Scientist: A tryptophan sits on a helix of our target, a DUF7684 family protein from Brevundimonas, with aspartates and a leucine nearby. The binder is a nanobody, and both chains are numbered sequentially.

The target is: MKVSYLHLPAGGEVPAVGPNEPFKAIVVAEQAVDQDWRAAVSRWLVSTGCLYMMAWGVECASWDDSVDWACLHARDFADLADYENLVMTTWHEQEALAEAFWFAGHCAHHPAVALNTTLIVHISSDERREELLRLYDEAQRD

The starting nanobody is: QVQLVETGGGLVQPGGSLRLSCTASGFTFDKKFMTWYRQAPGKQRELVAVIDSRGTETNYTDSVRGRFTISRDNTKNMVYLQMNSLKPEDTAVYYCNVFSSVSWGQGTQVTVSS

A model of the two together, with the target as the first chain:
Amino acid sequence: MKVSYLHLPAGGEVPAVGPNEPFKAIVVAEQAVDQDWRAAVSRWLVSTGCLYMMAWGVECASWDDSVDWACLHARDFADLADYENLVMTTWHEQEALAEAFWFAGHCAHHPAVALNTTLIVHISSDERREELLRLYDEAQRD
Amino acid sequence: QVQLVETGGGLVQPGGSLRLSCTASGFTFDKKFMTWYRQAPGKQRELVAVIDSRGTETNYTDSVRGRFTISRDNTKNMVYLQMNSLKPEDTAVYYCNVFSSVSWGQGTQVTVSS
């Protein structure tokens, strides 16, 4: 299992490249964001191989909706009947970030594709790479 | 647990209408996209219609566009499929579902036959 961290300030430049394989994303949202920018990030996630997105934090249900629409717009309806092309989404309200991280490591399975890479997308003003990677690792042990 | 109960299926003649209902529980209904799928005998399940969480945007597979209407009532945790101008090829078991979820109900049979 590989875990990576991306710092993405609200309104920042959306990355050009992603992981080189299918992946799960954990959107850790600590800032409110513009709807059009959220949609652009969601399209980036879907187009670069995200097949499971878990949202936690500020407006996490809106992140879930945004990825669902990105998936629907990127695919034919006939392809969505096969789970291979479906992007799984969850949002995690009223729980600690550690619980969302535990879910990502133990429960977030795609029905058709093995996902061995996890990308933490940290929507925040400050980068906290070491802290979030440590929290993720600690959440897996308990 | 997500629970989904579909009702309203039946036998109808070509050109007729049916209204399917789905009662949903076990999740925050007003924050999820809802869908209708169908599965005809010997065929794979196919996505028929989708509606966003607020009921403001919908989409349909081409074969039902203009004949079927998906709607929802967030005060009752219900989703509906109004099916007009029914054709024999609409014969299937119909399932509602939470979009991007693997939980399924038992479905409701729709049979379009003379």

How do they meet?

Colleague: The binder's Phe33 lies against that tryptophan, Trp69, and the target's Asp65, Asp68 and Leu72. CDR1 also reaches the target's Trp91, while the framework meets its Phe77, Leu80 and Tyr83. These structures and all the outcomes are computed predictions, not measurements. We call the best design so far the template.

Scientist: How would you classify the predicted effect of T28D+V50E+F99L on affinity?

Colleague: Strongly detrimental, with no reliable binding pose. The binder's Val50 and Phe99 both rest on the target's Leu72 in the template, while Thr28 has no steady partner. Putting glutamate against leucine may be costly, though the edits cannot be separated.

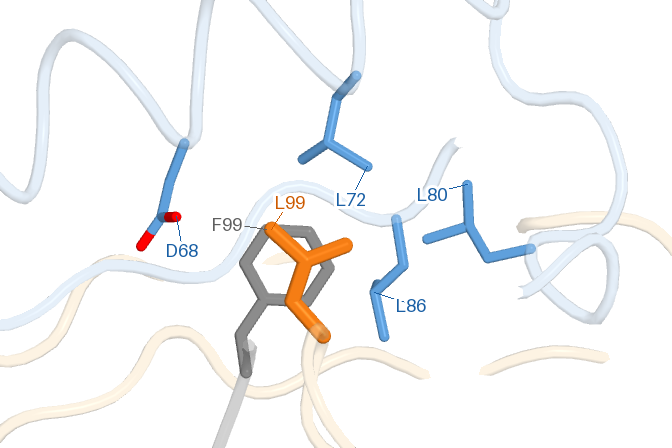
F99L is shown near Asp68, Leu72 and Leu86, with the old side chain gray, the new one orange and target residues blue. These views use one predicted model apiece and draw its polar contacts as dashes; the text goes by what most predictions agree on, which may be fewer bonds.

Scientist: Would the F33L+V50W+E57M variant be expected to bind less well than the template?

Colleague: Yes, far less well, and its placement is uncertain. All three binder positions touch the target's Trp69 or Leu72. Leucine removes the ring at 33, and tryptophan may crowd the space Val50 fills.

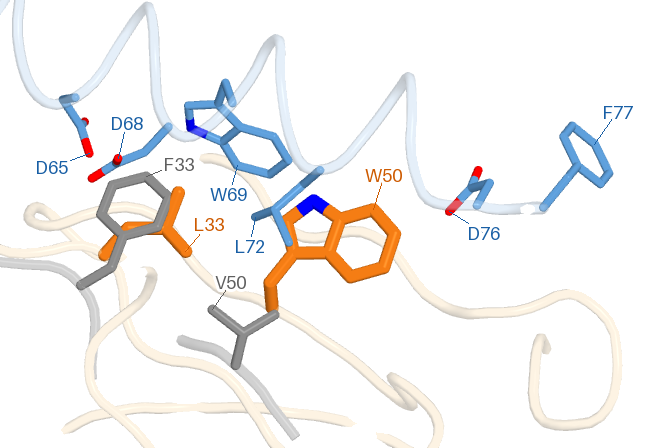
F33L and V50W are shown with the target's Asp65, Asp68, Trp69 and Leu72.

Scientist: Is T28I+K32G+S53R a predicted upgrade?

Colleague: No, a downgrade. The binder's Arg53 replaces serine's hydrogen bond to the target's Asp65 with a salt bridge and reaches Trp91. However, Gly32 gives up a faint contact, Ile28 finds no partner, and contacts elsewhere with the target's Trp69 and Phe77 disappear. Those losses may outweigh the new charge pair.

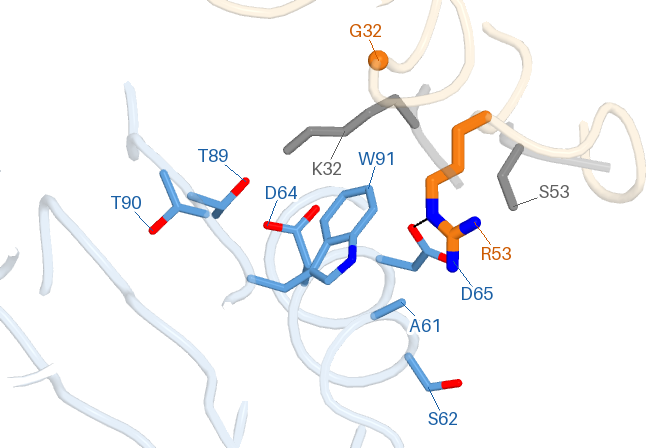
S53R and K32G are shown with the target's Asp65, Thr89, Thr90 and Trp91.

Scientist: Does T28S+D52F+F99N retain less predicted affinity than the template?

Colleague: Yes, far less, and no convincing complex forms. In the binder, Phe52 adds bulk where aspartate meets the target's Trp69, and Asn99 offers a small polar group where a ring covers the target's Leu72 and Leu86. Either could spoil the fit.

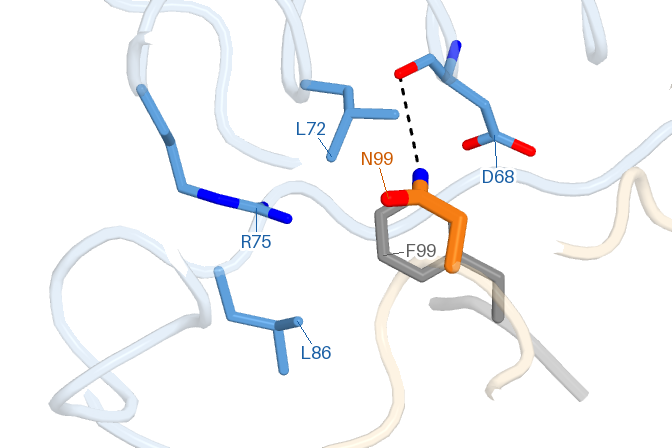
F99N is shown with the target's Asp68, Leu72, Arg75 and Leu86.

Scientist: Is F33W+S100P+S101A modelled as enhancing, neutral or detrimental?

Colleague: Very detrimental, leaving no dependable pose. The binder's Trp33 may be too large for phenylalanine's place on the helix. Proline could also distort CDR3, where Ser100 touches the target's Met88 and Ser101 grazes its Tyr83.

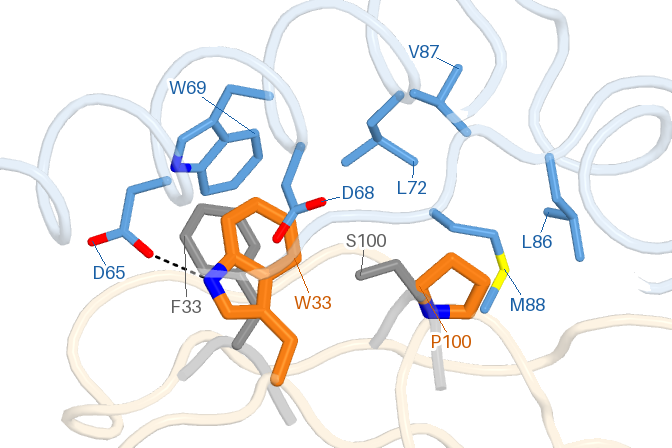
F33W and S100P are shown with the target's Trp69, Leu72 and Met88.

Scientist: Would K31R+E57D+S100N bind less well in the predictions?

Colleague: No, far better, and it becomes the template. The binder's Arg31 keeps lysine's contact with the target's Trp91 and adds a hydrogen bond to its backbone. The shorter Asp57 stays on the target's Trp69, while position 100 moves from Met88 to Leu86.

The pose shifts too. A few contacts go, but framework Tyr37 now hydrogen-bonds to the backbone of the target's Phe77 and lies against Ala78 and Asp79. Anchoring both the strand and this loop plausibly helps, though no single edit can take the credit.

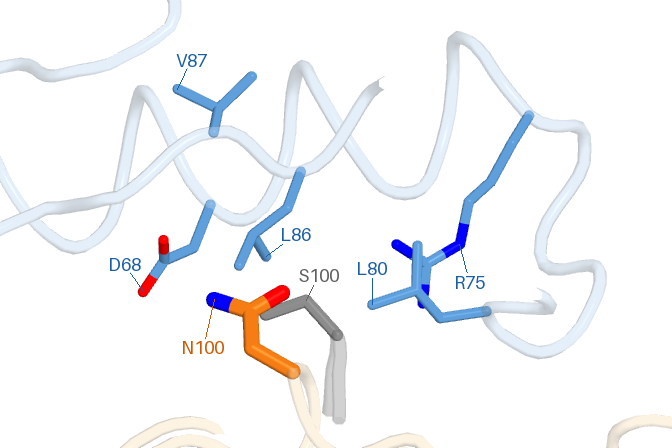
S100N is shown near the target's Arg75, Leu86 and Val87, with the old binder laid onto the new pose.

Scientist: Is R54L+N59D+S101T expected to be an upgrade?

Colleague: No, a large downgrade. The binder's Leu54 cannot keep arginine's salt bridge to the target's Asp65. Asp59 still touches the target's Trp69 and Phe77, but brings negative charge toward an acidic surface. Thr101 loses its light contacts and Tyr37 loosens its hold on the loop, which a new hydrogen bond from Asn100 apparently cannot offset.

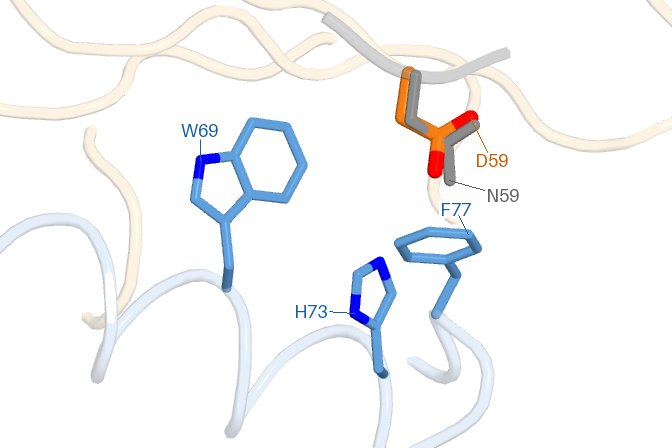
N59D is shown with the target's Trp69, His73 and Phe77.

Scientist: Does F33M+F99D+N100D retain less computed affinity?

Colleague: Yes, much less, with no settled pose. The binder loses both rings that meet the target's Leu72 and gains two carboxylates in CDR3. Repulsion between its Asp99 and the target's Asp68 is plausible.

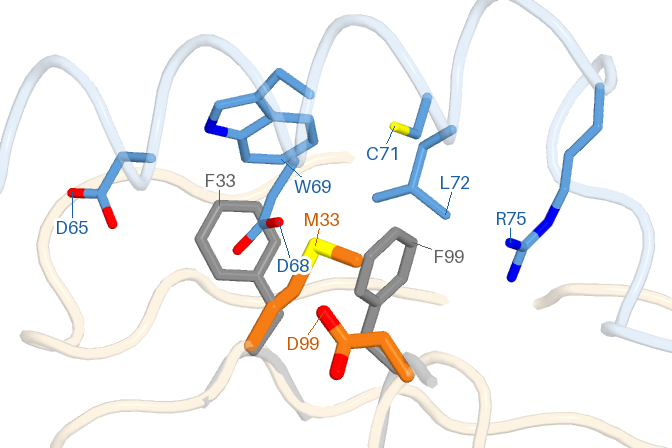
F33M and F99D are shown near the target's Asp68, Trp69 and Leu72, with the variant laid onto the template's pose.

Scientist: How does the prediction classify R31I+V50K+F99M?

Colleague: As strongly detrimental, without a trustworthy complex. The binder's Ile31 cannot make arginine's hydrogen bond to the target's Trp91. Lys50 would put a charge where valine now meets the target's Trp69 and Phe77. Met99 stays hydrophobic, and its own effect is unclear.

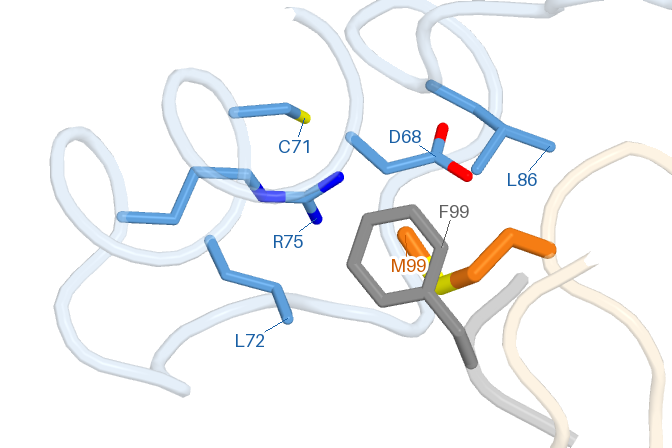
F99M is shown with the target's Asp68, Leu72 and Arg75.

Scientist: Would you expect F33Y+S53I+T58L to bind less well?

Colleague: Yes, far less well, and the pose is undetermined. The hydroxyl of the binder's Tyr33 may not fit against the helix. Ser53 and Thr58 only brush the target in the template, but that need not mean there is room for larger hydrophobic groups.

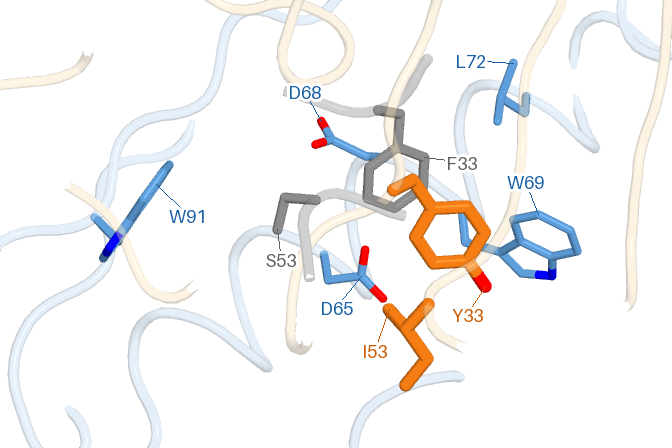
F33Y and S53I are shown with the target's Asp65, Trp69, Leu72 and Trp91.

Scientist: Is D30K+S53K+R54K an upgrade by the predictions?

Colleague: No, a steep downgrade. The binder's Lys53 gains salt bridges to the target's Asp64 and Asp65, but Lys54 loses arginine's bridge and Lys30 has no steady partner. Tyr37 also lets go of the target's Phe77 and Ala78. Where a positive charge sits seems to matter more than how much is added.

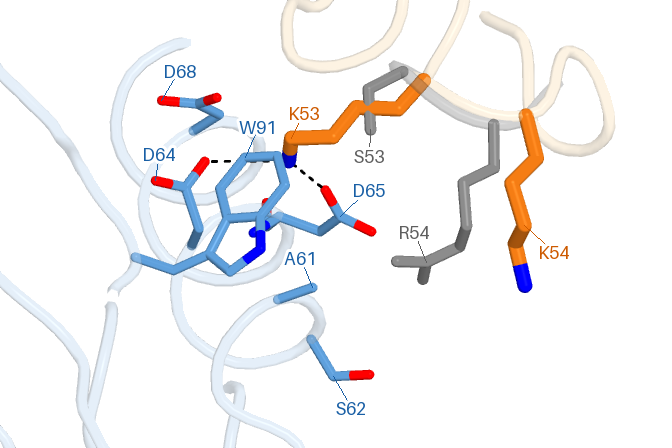
S53K and R54K are shown with the target's Asp64, Asp65 and Trp91.

Scientist: Does R31G+T58R+V102Y retain less modelled affinity?

Colleague: Yes, far less, and it has no clear docking position. The binder's Gly31 removes the side chain that holds the target's Trp91, and Arg58 enlarges a peripheral residue. Tyr102 may overfill valine's spot among the target's Leu80, Asp82 and Tyr83.

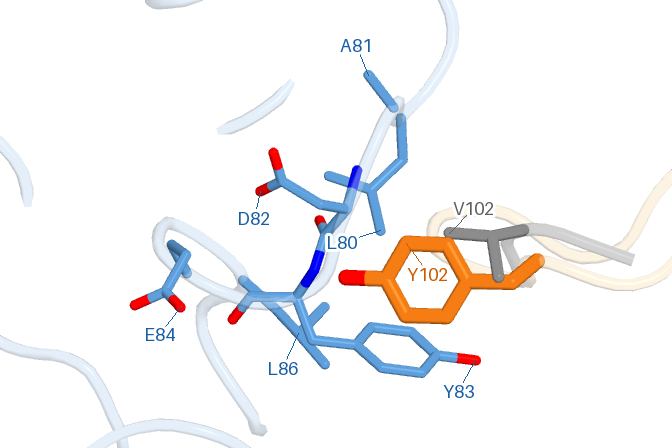
V102Y is shown near the target's Leu80, Asp82 and Tyr83, with the variant laid onto the template's pose.

Scientist: What is the predicted effect of D52N+F99L+V102I?

Colleague: Strongly enhancing, so this is the new template. The binder's Asp52 sits close to the target's Asp65, and the neutral Asn52 turns that likely repulsion into a hydrogen bond. Ile102 keeps valine's neighbours and adds a backbone hydrogen bond to the target's Tyr83. Leu99 holds the target's Asp68 and Leu72 but releases Arg75. The binder's Tyr37 and Asp57 also gain hydrogen bonds, to Asp79 and Trp69 respectively.

F99L also appears in the variant with T28D and V50E, a reminder that a group's outcome says little about each member.

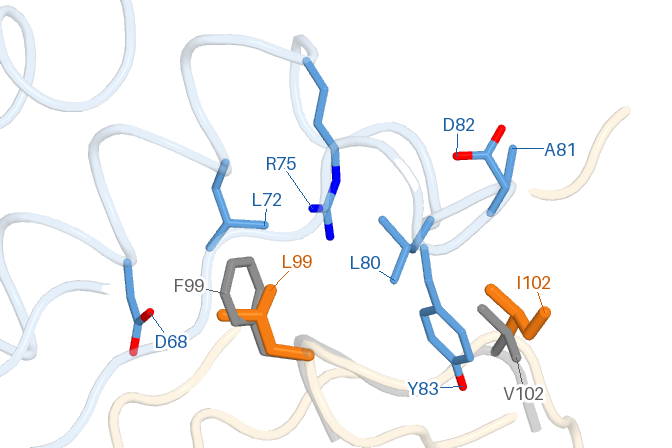
V102I and F99L are shown with the target's Asp68, Leu72, Leu80 and Tyr83.

Scientist: Would F33N+S53R+I102V be predicted to bind less well?

Colleague: Yes, much less well, with no credible pose. The binder's small, polar Asn33 probably cannot cover the target's Trp69 and Leu72 as phenylalanine does. Arg53 also adds bulk beside the target's Trp91, and Val102 trims the side chain against its loop.

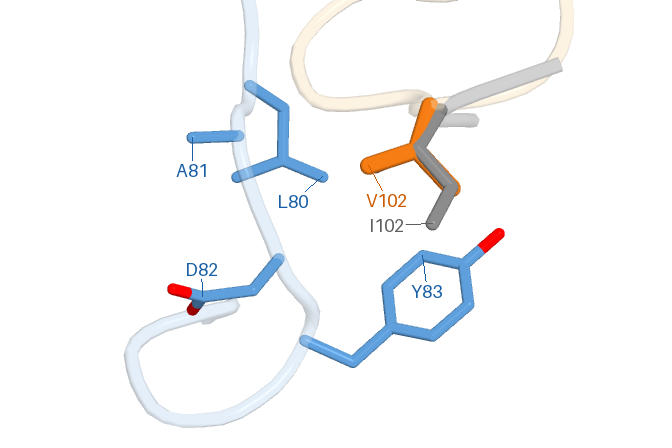
I102V is shown near the target's Leu80, Asp82 and Tyr83, with the variant laid onto the template's pose.

Scientist: Is S53T+T58S+I102V a computed upgrade?

Colleague: No, a downgrade. The binder's Thr53 gains a hydrogen bond to the target's Asp65, and Ser58 still grazes Trp69. Val102, though, loses the target's Leu80 and Asp82 and the hydrogen bond to Tyr83. Tyr37 trades two backbone hydrogen bonds for one to the Asp79 side chain. Despite new contacts from the binder's Asn100, the loop seems less firmly held.

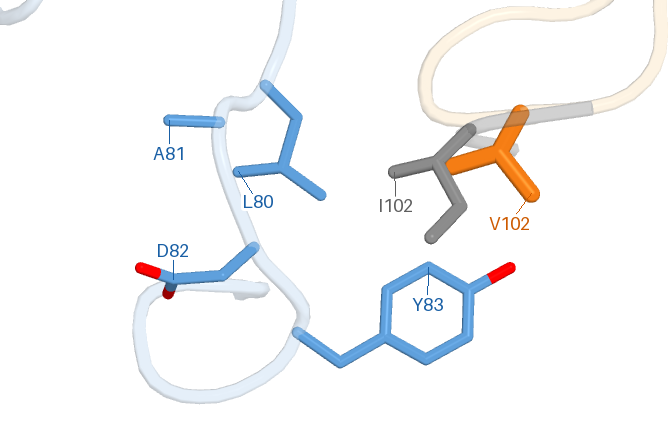
I102V is shown with the target's Leu80, Ala81, Asp82 and Tyr83.

Scientist: Does D30V+D57F+I102M retain less affinity in the modelling?

Colleague: Yes, far less, and no pose stands out. The binder's Phe57 cannot reproduce aspartate's hydrogen bond to the target's Trp69, and flexible Met102 may fit the loop less snugly than branched isoleucine. Val30 replaces only a glancing contact with the target's Trp91.

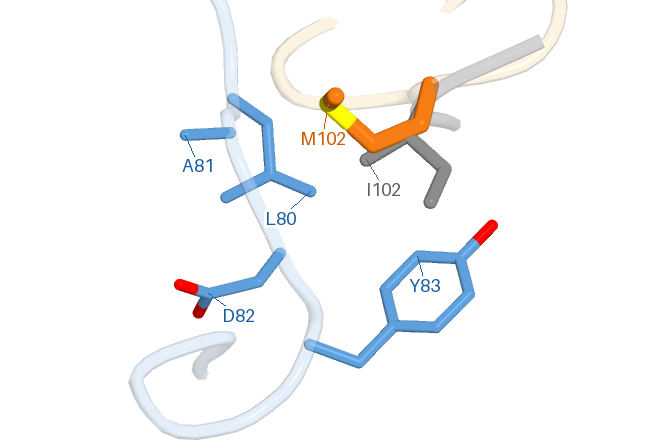
I102M is shown near the target's Leu80, Asp82 and Tyr83, with the variant laid onto the template's pose.

Scientist: How would you classify the expected effect of D30G+D57Y+S101E?

Colleague: Very detrimental, with the binder's placement unresolved. Its Tyr57 puts a large ring where a short polar group meets the target's Trp69. Glu101 adds negative charge near an acidic loop, and Gly30 may loosen CDR1. Any of these could contribute.

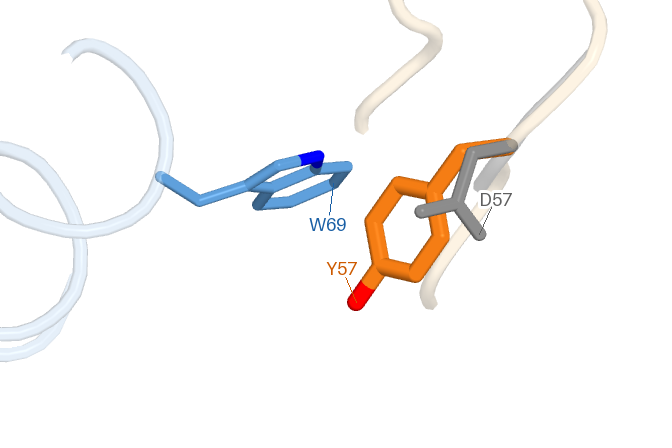
D57Y is shown beside the target's Trp69, with the variant laid onto the template's pose.

Scientist: Which design comes out best overall?

Colleague: The one carrying K31R+D52N+E57D+F99L+S100N+V102I, with a confidently modelled interface and far better predicted binding than the start. Its sequence is: QVQLVETGGGLVQPGGSLRLSCTASGFTFDRKFMTWYRQAPGKQRELVAVINSRGTDTNYTDSVRGRFTISRDNTKNMVYLQMNSLKPEDTAVYYCNVLNSISWGQGTQVTVSS

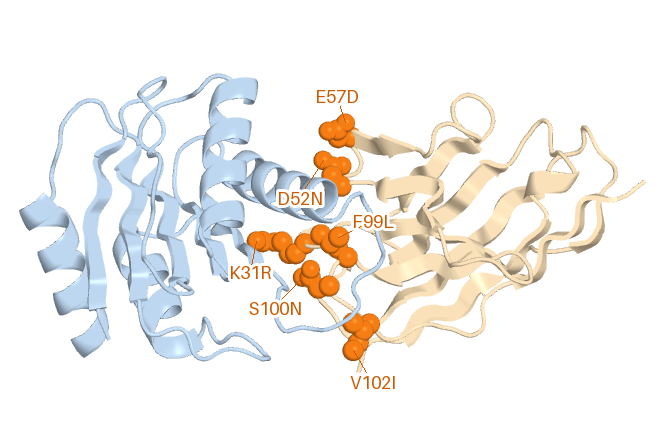
The whole final complex is shown with the target pale blue, the binder pale orange and side chains that differ from the start as orange spheres.

Scientist: So what does this target want from a binder?

Colleague: Against the helix around Trp69 and Leu72, the predictions favor the binder's hydrophobic Phe33, Val50 and Leu99, edged by a short hydrogen-bonding Asp57. For the target's Asp65, they favor neutral Asn52 and positive Arg54, and for its Trp91 backbone, a long donor, Arg31. The loop from Phe77 to Tyr83 is held by the binder's branched Ile102 and by framework residues, including hydrogen-bonding Tyr37 and Arg45, which pairs with the target's Asp79.

The predictions disfavor variants that replace Phe33, put charge or bulk at 50, enlarge 53 or 57, or add acids to CDR3. Since the edits come in groups, these are tendencies rather than verdicts on single residues. The favored binder keeps its hydrophobic fit and pairs its polar groups without loosening its hold on the loop.